The target is 8-oxo-dGTP diphosphatase from Bacteroidota.

Target sequence: MKHYKVVAAVIEHEGAVLCTQKGEHNYPYLSYKYEFPGGKVEHGERDEDALIREIDEELALCIRVNRKIAVVNHQYPDFMITLTAFHCNSTSREVTLVEHLHAVWLPKEKLKTLAWAAADQPILQYL

Starting minibinder sequence: SEEVEEIIEQLQEARQRIDQTFNEYMEAAENTDDPEALEEAYKQFQASEENLYQVRRELLALLA

This is the structural model for those sequences.
């Protein structure tokens, strides 16, 4: 079974958190789900540098990485994921959606109303 | 190209639509006692998701 190790950015700007939405996915349990953006750490890359790179590539957004806030191990039907989440700040809310279908900035108290990918859901309790 | 420019306009419209239906759904989830109204708002949001996905897919295919 494949096991993905990824980093995710909980990006805050002026009290709101960036939530990004997947499009249609081969695994139906991921289709149209919201997630914290991120990706894989490349060989020799620090986690924080991977986040800065991934968020720039995916969203054209500049972030500062503050601290690790969660590690989630989750078993999906078809793969395992280890998701390491970091609290980040951005300098603006302007994003360019290269990979994601939709993005919204929500205050923390509204995050629970979104349909989160199962691996991302536990991150909400640390916010 | 004119074809690309037209699809970019459609993409912008689809993005405006998903923002509108998302906000309407979020308001319904917070404020309505009417489960049918909430379900309808959710269905409109889902339709806007699918529309945006299709338009985006058309643009990417055109640029390929």
């Amino acid at each position: 079974m494949k096991h993905y190790k990824v980093v995710a950015a909980v990006i805050e700007h002026e009290g709101a958190v960036l939530c990004t939405q997947k499009g249609e996915h081969n695994y139906p349990y991921l289709s149209y789900k919201y997630e914290f953006p991120g990706g894989k750490v490349e060989h020799g890359e620090r986690d924080e540098d991977a986040l800065i790179r991934e968020i720039d590539e995916e969203l054209a957004l500049c972030i500062r990485v503050n601290r690790k806030i969660a590690v989630v191990n989750h078993q999906y039907p078809d793969f395992m994921i280890t998701l390491t989440a970091f609290h980040c700040n951005s300098t603006s809310r302007e994003v360019t959606l290269v990979e994601h279908l939709h993005a919204v900035w929500l205050p923390k108290e509204k995050l629970k109303t979104l349909a989160w990918a199962a691996a991302d859901q536990p991150i909400l309790q640390y916010l | 190209s004119e074809e690309v420019e037209e699809i970019i306009e459609q993409l912008q419209e689809a993005r405006q639509r998903i923002d509108q239906t998302f906000n309407e759904y979020m308001e319904a989830a917070e404020n309505t006692d009417d489960p049918e109204a909430l379900e309808e708002a959710y269905k409109q949001f889902q339709a806007s998701e699918e529309n945006l996905y299709q338009v985006r897919r058309e643009l990417l295919a055109l640029l390929a």

All structures and binding changes here are computed predictions, not measurements.

Problem: The starting design is the first template, the design on which substitutions are made. Its Ala29 has no steady target contact. With valine in place of Ala29, is predicted binding more or less avid?

Solution: Far less avid, the prediction suggests. No reliable bound arrangement emerges. Contacts don't explain this, though branched valine may suit the first helix poorly.

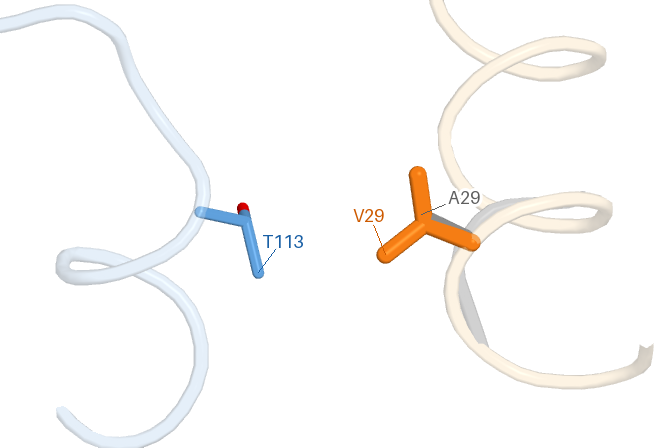
Valine (orange) in place of Ala29 (gray), overlaid on the template's pose, with target Thr113 (blue). Dashes in these pictures mark polar contacts in a single prediction; the text goes by what most predictions agree on, which may be fewer bonds.

Problem: Binder Phe45, in the second helix, grazes target Gln21 and Tyr34. With valine in its place, would predicted binding suffer?

Solution: Yes, it would be expected to suffer badly. The binder's placement becomes uncertain, so the ring may matter more than its light contacts suggest.

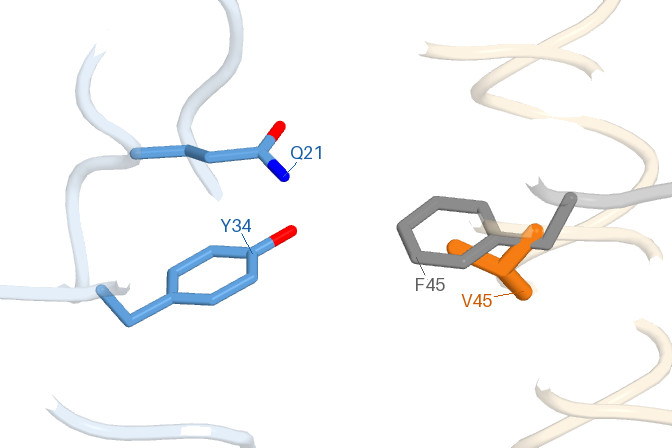
Valine in place of Phe45, with target Gln21 and Tyr34.

Problem: Binder Glu30 forms a salt bridge with target Lys110, and binder Arg56 hydrogen-bonds to the backbone of target Val98. Say whether lysine in place of Glu30, with glutamine in place of Arg56, affects modelled binding.

Solution: It seems to: predicted binding weakens sharply, leaving no dependable complex. Two facing lysines may repel, but either substitution could be responsible.

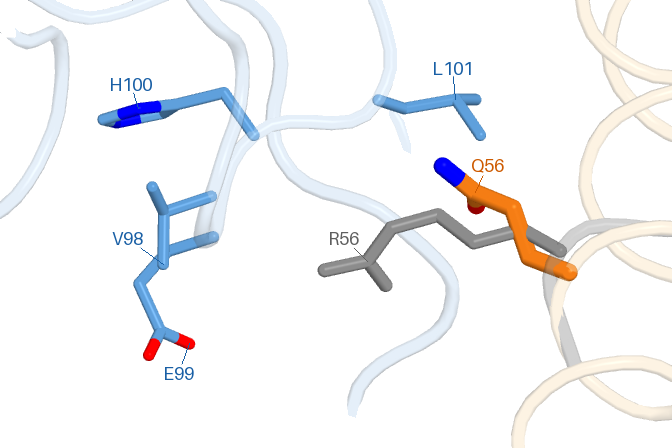
Glutamine in place of Arg56, overlaid on the template's pose, with target Val98 through Leu101.

Problem: Binder Glu49 hydrogen-bonds to target Gln21 and rests against Tyr32. This step puts valine in its place, and methionine in place of Arg56, the partner of target Val98. Determine whether the variant retains, exceeds or falls short of the template's predicted binding.

Solution: It is computed to fall far short, with no settled position. Valine's side chain cannot hydrogen-bond, a possible cause that this pair doesn't isolate.

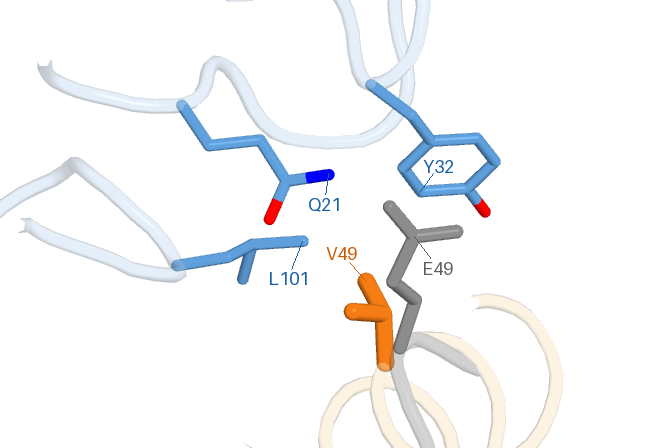
Valine in place of Glu49, with target Gln21, Tyr32 and Leu101.

Problem: Binder Leu52 lies against target Leu101. Does glutamate in place of Leu52 leave predicted binding intact?

Solution: No, modelled binding is severely impaired, and the fit is unresolved. A charged group is probably a poor neighbour for the target's nonpolar leucine.

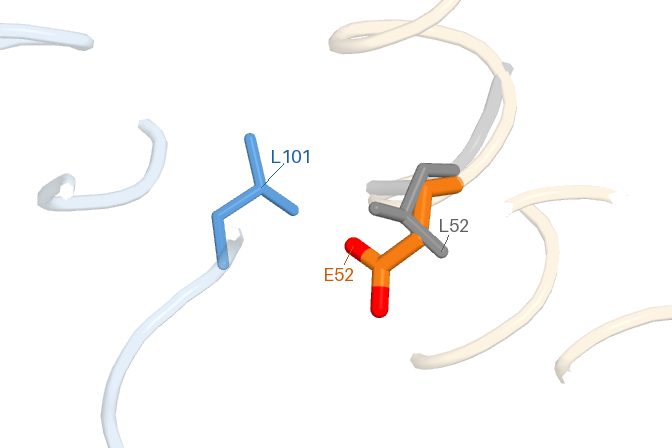
Glutamate in place of Leu52, overlaid on the template's pose, with target Leu101.

Problem: Binder Ile18 leans on target His102, and binder Asp19 hydrogen-bonds to it. With glutamine in place of each, is the binder expected to bind more or less avidly?

Solution: Much less avidly, by prediction. No clear interface forms, perhaps because both the nonpolar contact and the hydrogen bond to the histidine are disturbed.

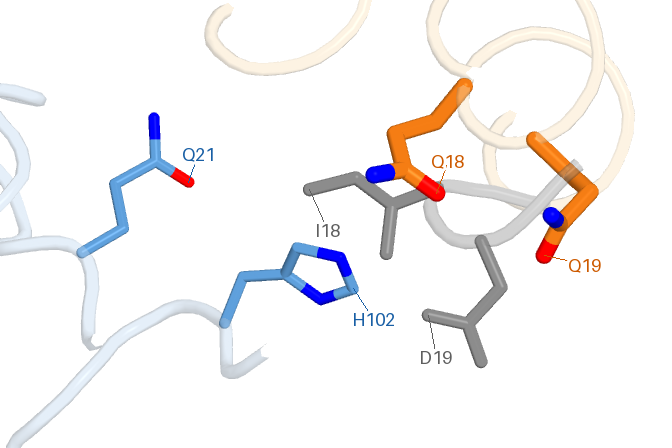
Glutamines in place of Ile18 and Asp19, with target Gln21 and His102.

Problem: Binder Glu49 meets target Gln21 and Tyr32, while binder Arg56 reaches target Val98. With lysine in place of Glu49 and proline in place of Arg56, would modelled binding suffer?

Solution: Yes, the predicted loss is large, and the binder cannot be placed reliably. The charge reversal may upset a polar contact, and proline may distort the second helix.

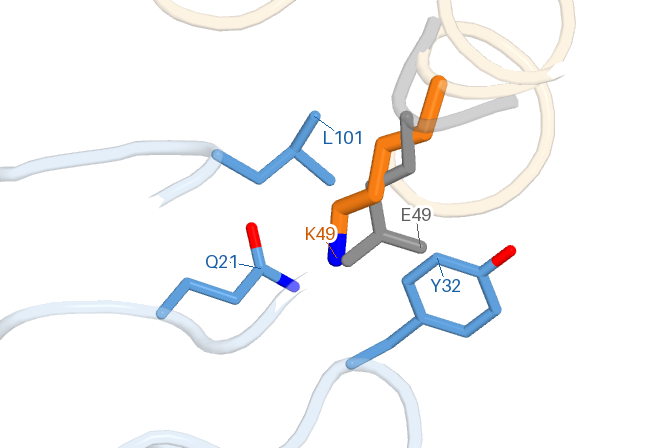
Lysine in place of Glu49, with target Gln21, Tyr32 and Leu101.

Problem: Binder Phe22 nestles among target His102, Val104, Leu106 and Leu114, and binder Glu50 brushes target Tyr32. Tell me whether leucine in place of Phe22, with glutamine in place of Glu50, affects predicted binding.

Solution: Apparently so: computed binding weakens, and the contacts become uncertain. Leucine may fill the largely nonpolar patch less fully, though the glutamine could contribute too.

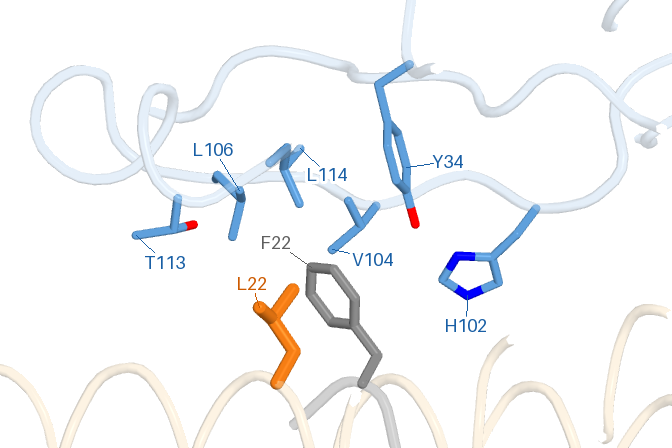
Leucine in place of Phe22, with target His102, Val104, Leu106 and Leu114.

Problem: Binder Met26 contacts target Thr113, and binder Tyr53 contacts target Glu24. Determine how tryptophan in place of Met26, with histidine in place of Tyr53, compares with the template in predicted binding.

Solution: It falls far short in the prediction, without a convincing fit. Tryptophan might crowd the target's helix, or histidine might offer too little surface.

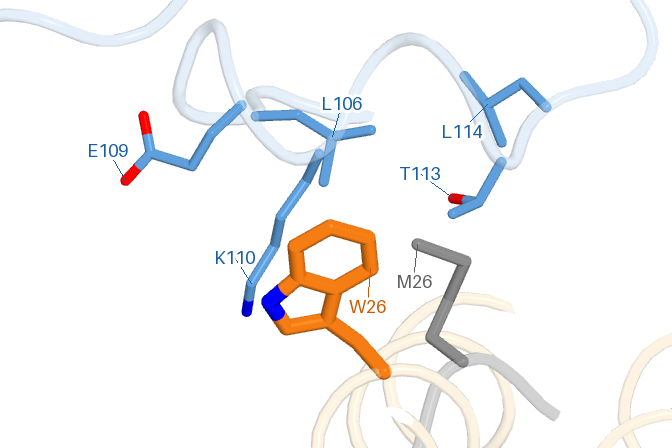
Tryptophan in place of Met26, with target Lys110, Thr113 and Leu114.

Problem: Binder Arg56 hydrogen-bonds to target Val98, while binder Leu60 has no lasting target contact. Does methionine in place of Arg56, with lysine in place of Leu60, leave modelled binding intact?

Solution: Yes, and predicted binding improves greatly. Met56 settles against target Leu101, binder Tyr53 gains contact with target Gly23, and Lys60 has no steady partner. More nonpolar cover for Leu101 plausibly helps, but neither substitution is tested alone. Both enter the template.

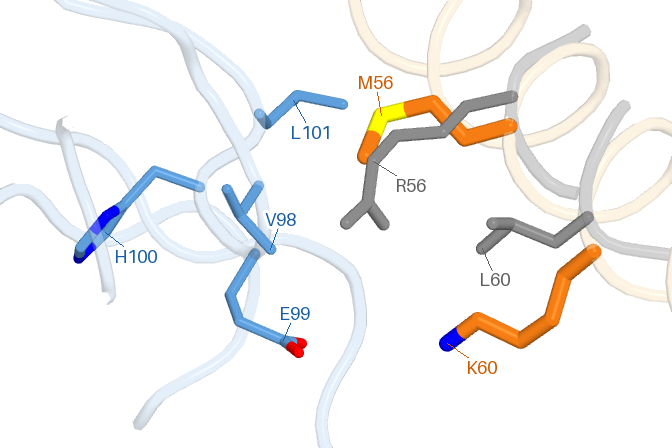
Methionine in place of Arg56 and lysine in place of Leu60, with target Val98 through Leu101.

Problem: In the new template, Ile18 touches target Leu101 and His102, and binder Glu50 skims target Tyr32. With threonine in place of Ile18 and phenylalanine in place of Glu50, is predicted binding more or less avid?

Solution: Far less avid, it seems, and the predicted complex is unreliable. Smaller, polar threonine may weaken the packing, although the phenylalanine's share is unknown.

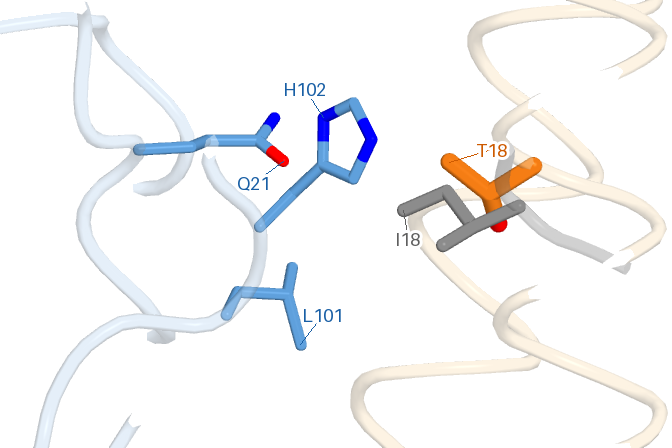
Threonine in place of Ile18, with target Gln21, Leu101 and His102.

Problem: Binder Ile18 adjoins target Leu101 and His102, and binder Glu30 pairs with target Lys110. With arginine in place of Ile18 and aspartate in place of Glu30, would computed binding suffer?

Solution: Yes, a steep drop is predicted, with no well-defined interface. Arginine may be too bulky and polar, or aspartate too short for the salt bridge.

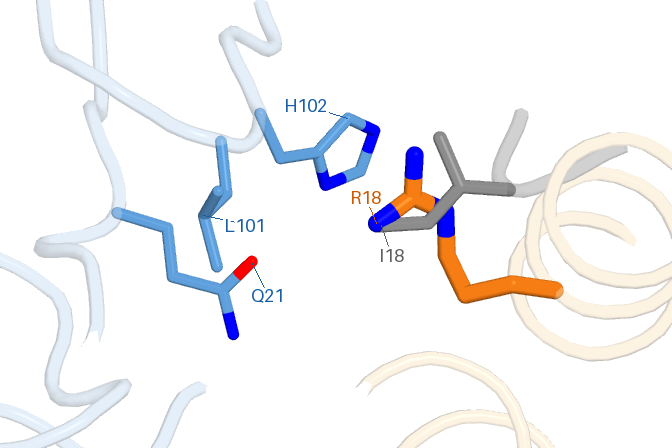
Arginine in place of Ile18, with target Gln21, Leu101 and His102.

Problem: Binder Glu49 hydrogen-bonds to target Gln21 and now touches both Tyr32 and Leu101 on the target. Say whether valine in place of Glu49, alone, affects predicted binding.

Solution: It seems to: modelled binding weakens greatly. Val49 rests against target Gln21 and Tyr32, but the hydrogen bond and Leu101 contact disappear. Binder Tyr53 loses target Gly23, while binder Met26 gains target Lys110. Packing apparently cannot replace glutamate's reach and polar tip, which may also explain the earlier loss when this valine accompanies Met56.

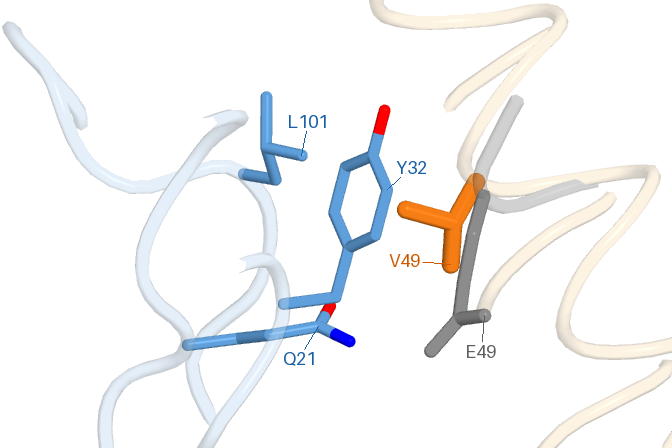
Valine in place of Glu49, with target Gln21, Tyr32 and Leu101.

Problem: Binder Phe45 lightly touches target Gln21 and Tyr34. Determine whether tyrosine in its place retains, exceeds or falls short of the template's modelled binding.

Solution: It is predicted to fall far short, and its position is uncertain. The sparse contacts don't explain why. Since valine also fares badly, phenylalanine's exact shape and nonpolar character may both count.

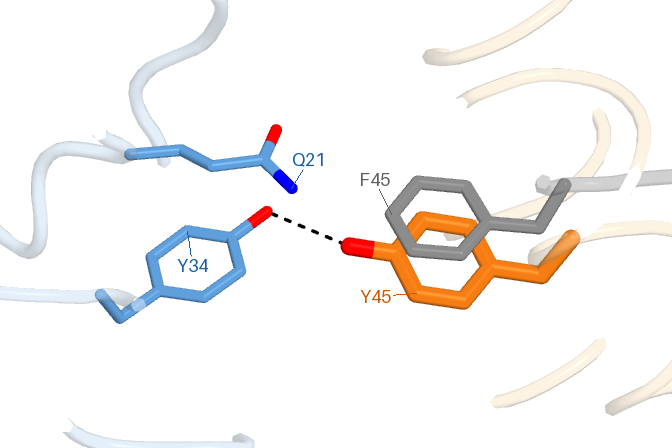
Tyrosine in place of Phe45, with target Gln21 and Tyr34.

Problem: Binder Ile18 sits against target Leu101 and His102. Does arginine in place of Ile18, by itself, leave predicted binding intact?

Solution: No, computed binding is heavily impaired, with no trustworthy arrangement. Together with the glutamine and threonine variants, this suggests that the site favors a nonpolar side chain.

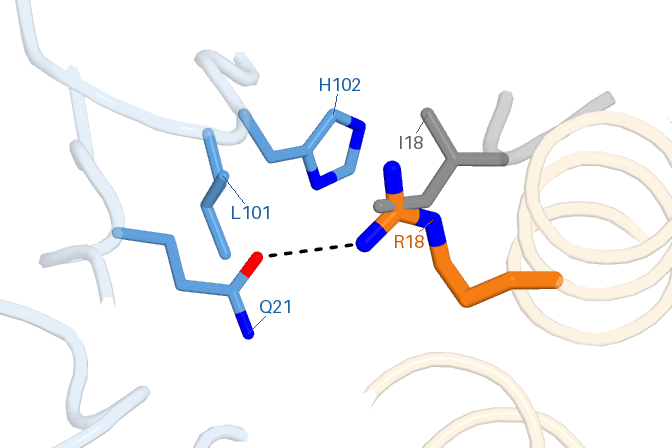
Arginine in place of Ile18, with target Gln21, Leu101 and His102.

Problem: Binder Leu52 presses against target Leu101. With arginine in place of Leu52, is the binder expected to bind more or less avidly?

Solution: Much less avidly, according to the prediction, which finds no secure placement. Both charges fare badly here, so hydrophobic contact is probably what matters.

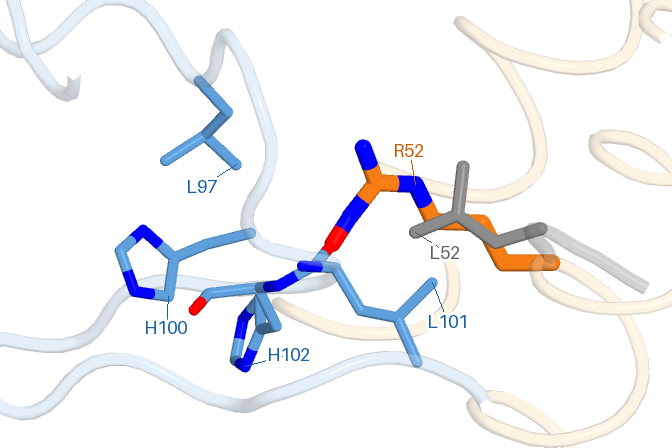
Arginine in place of Leu52, with target Leu97, His100, Leu101 and His102.

Problem: Binder Phe22 covers target His102, Val104, Leu106 and Leu114. With isoleucine in its place, would modelled binding suffer?

Solution: Yes, predicted binding would suffer severely, and the interface is unresolved. Isoleucine, like leucine, is nonpolar, so the patch seems to need the broad aromatic ring.

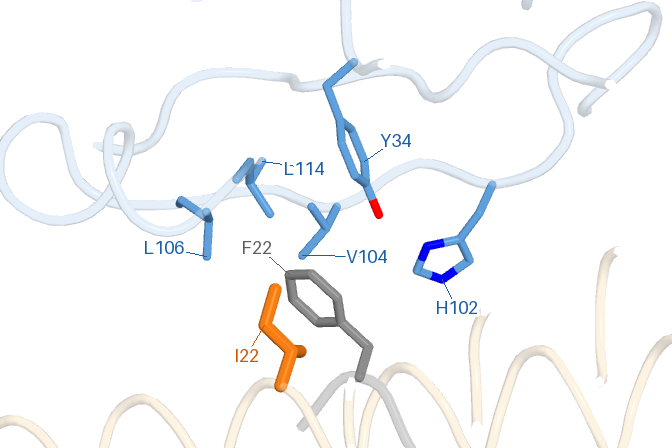
Isoleucine in place of Phe22, with target His102, Val104, Leu106 and Leu114.

Problem: Binder Glu50 only just reaches target Tyr32. Tell me whether lysine in place of Glu50 affects predicted binding.

Solution: It seems to: computed binding improves. Lys50 still only brushes Tyr32, but binder Lys60 gains a salt bridge with target Glu99. The benefit may be indirect, through altered charge balance or a small shift of the helix. Lys50 joins the template.

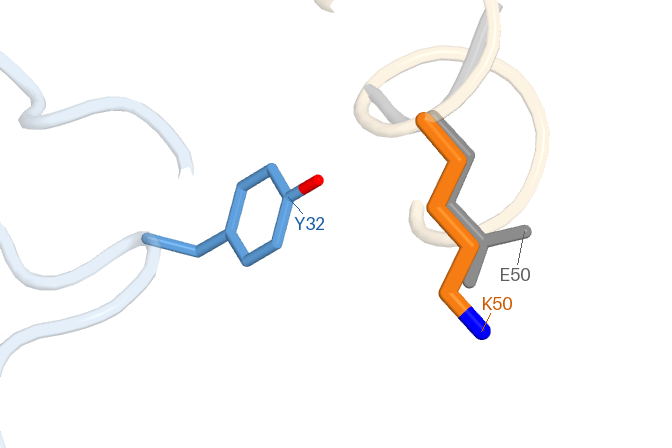
Lysine in place of Glu50, with target Tyr32.

The best design carries Lys50, Met56 and Lys60, has a confidently modelled interface, and is predicted to bind far better than the start.

Its sequence: SEEVEEIIEQLQEARQRIDQTFNEYMEAAENTDDPEALEEAYKQFQASEKNLYQVMRELKALLA

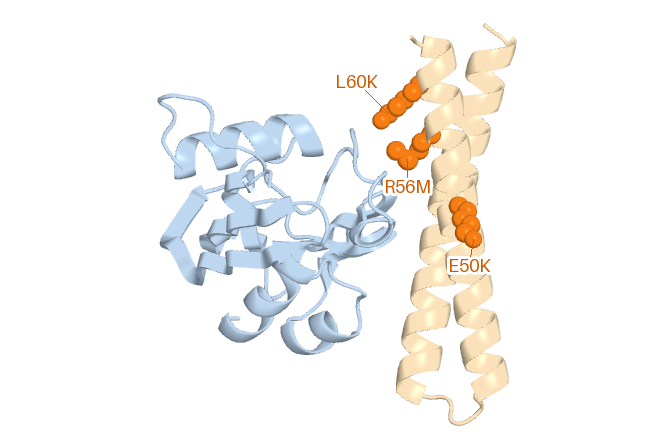
The whole final complex, with the target pale blue, the binder pale orange and side chains that differ from the start as orange spheres.

On the binder's first helix, the predictions favor aromatic Phe22 against target His102, Val104, Leu106 and Leu114, nonpolar Ile18 beside target His102, and small Ala29. The best design also keeps Asp19, Met26 and Glu30, which meet target His102, Thr113 and Lys110 respectively, although none is tested alone.

On the second helix, they favor Glu49 hydrogen-bonding to target Gln21, nonpolar Leu52 against target Leu101, and Phe45 despite its light contacts, with Tyr53 retained beside target Gly23 and Glu24. Met56 and Lys60 are favored as a pair, and with Lys50 added they supply both packing against target Leu101 and a salt bridge to target Glu99. The predictions argue against charge at binder position 52, polar side chains at 18, smaller aliphatic ones at 22, valine at 29 or 49, and valine or tyrosine at 45.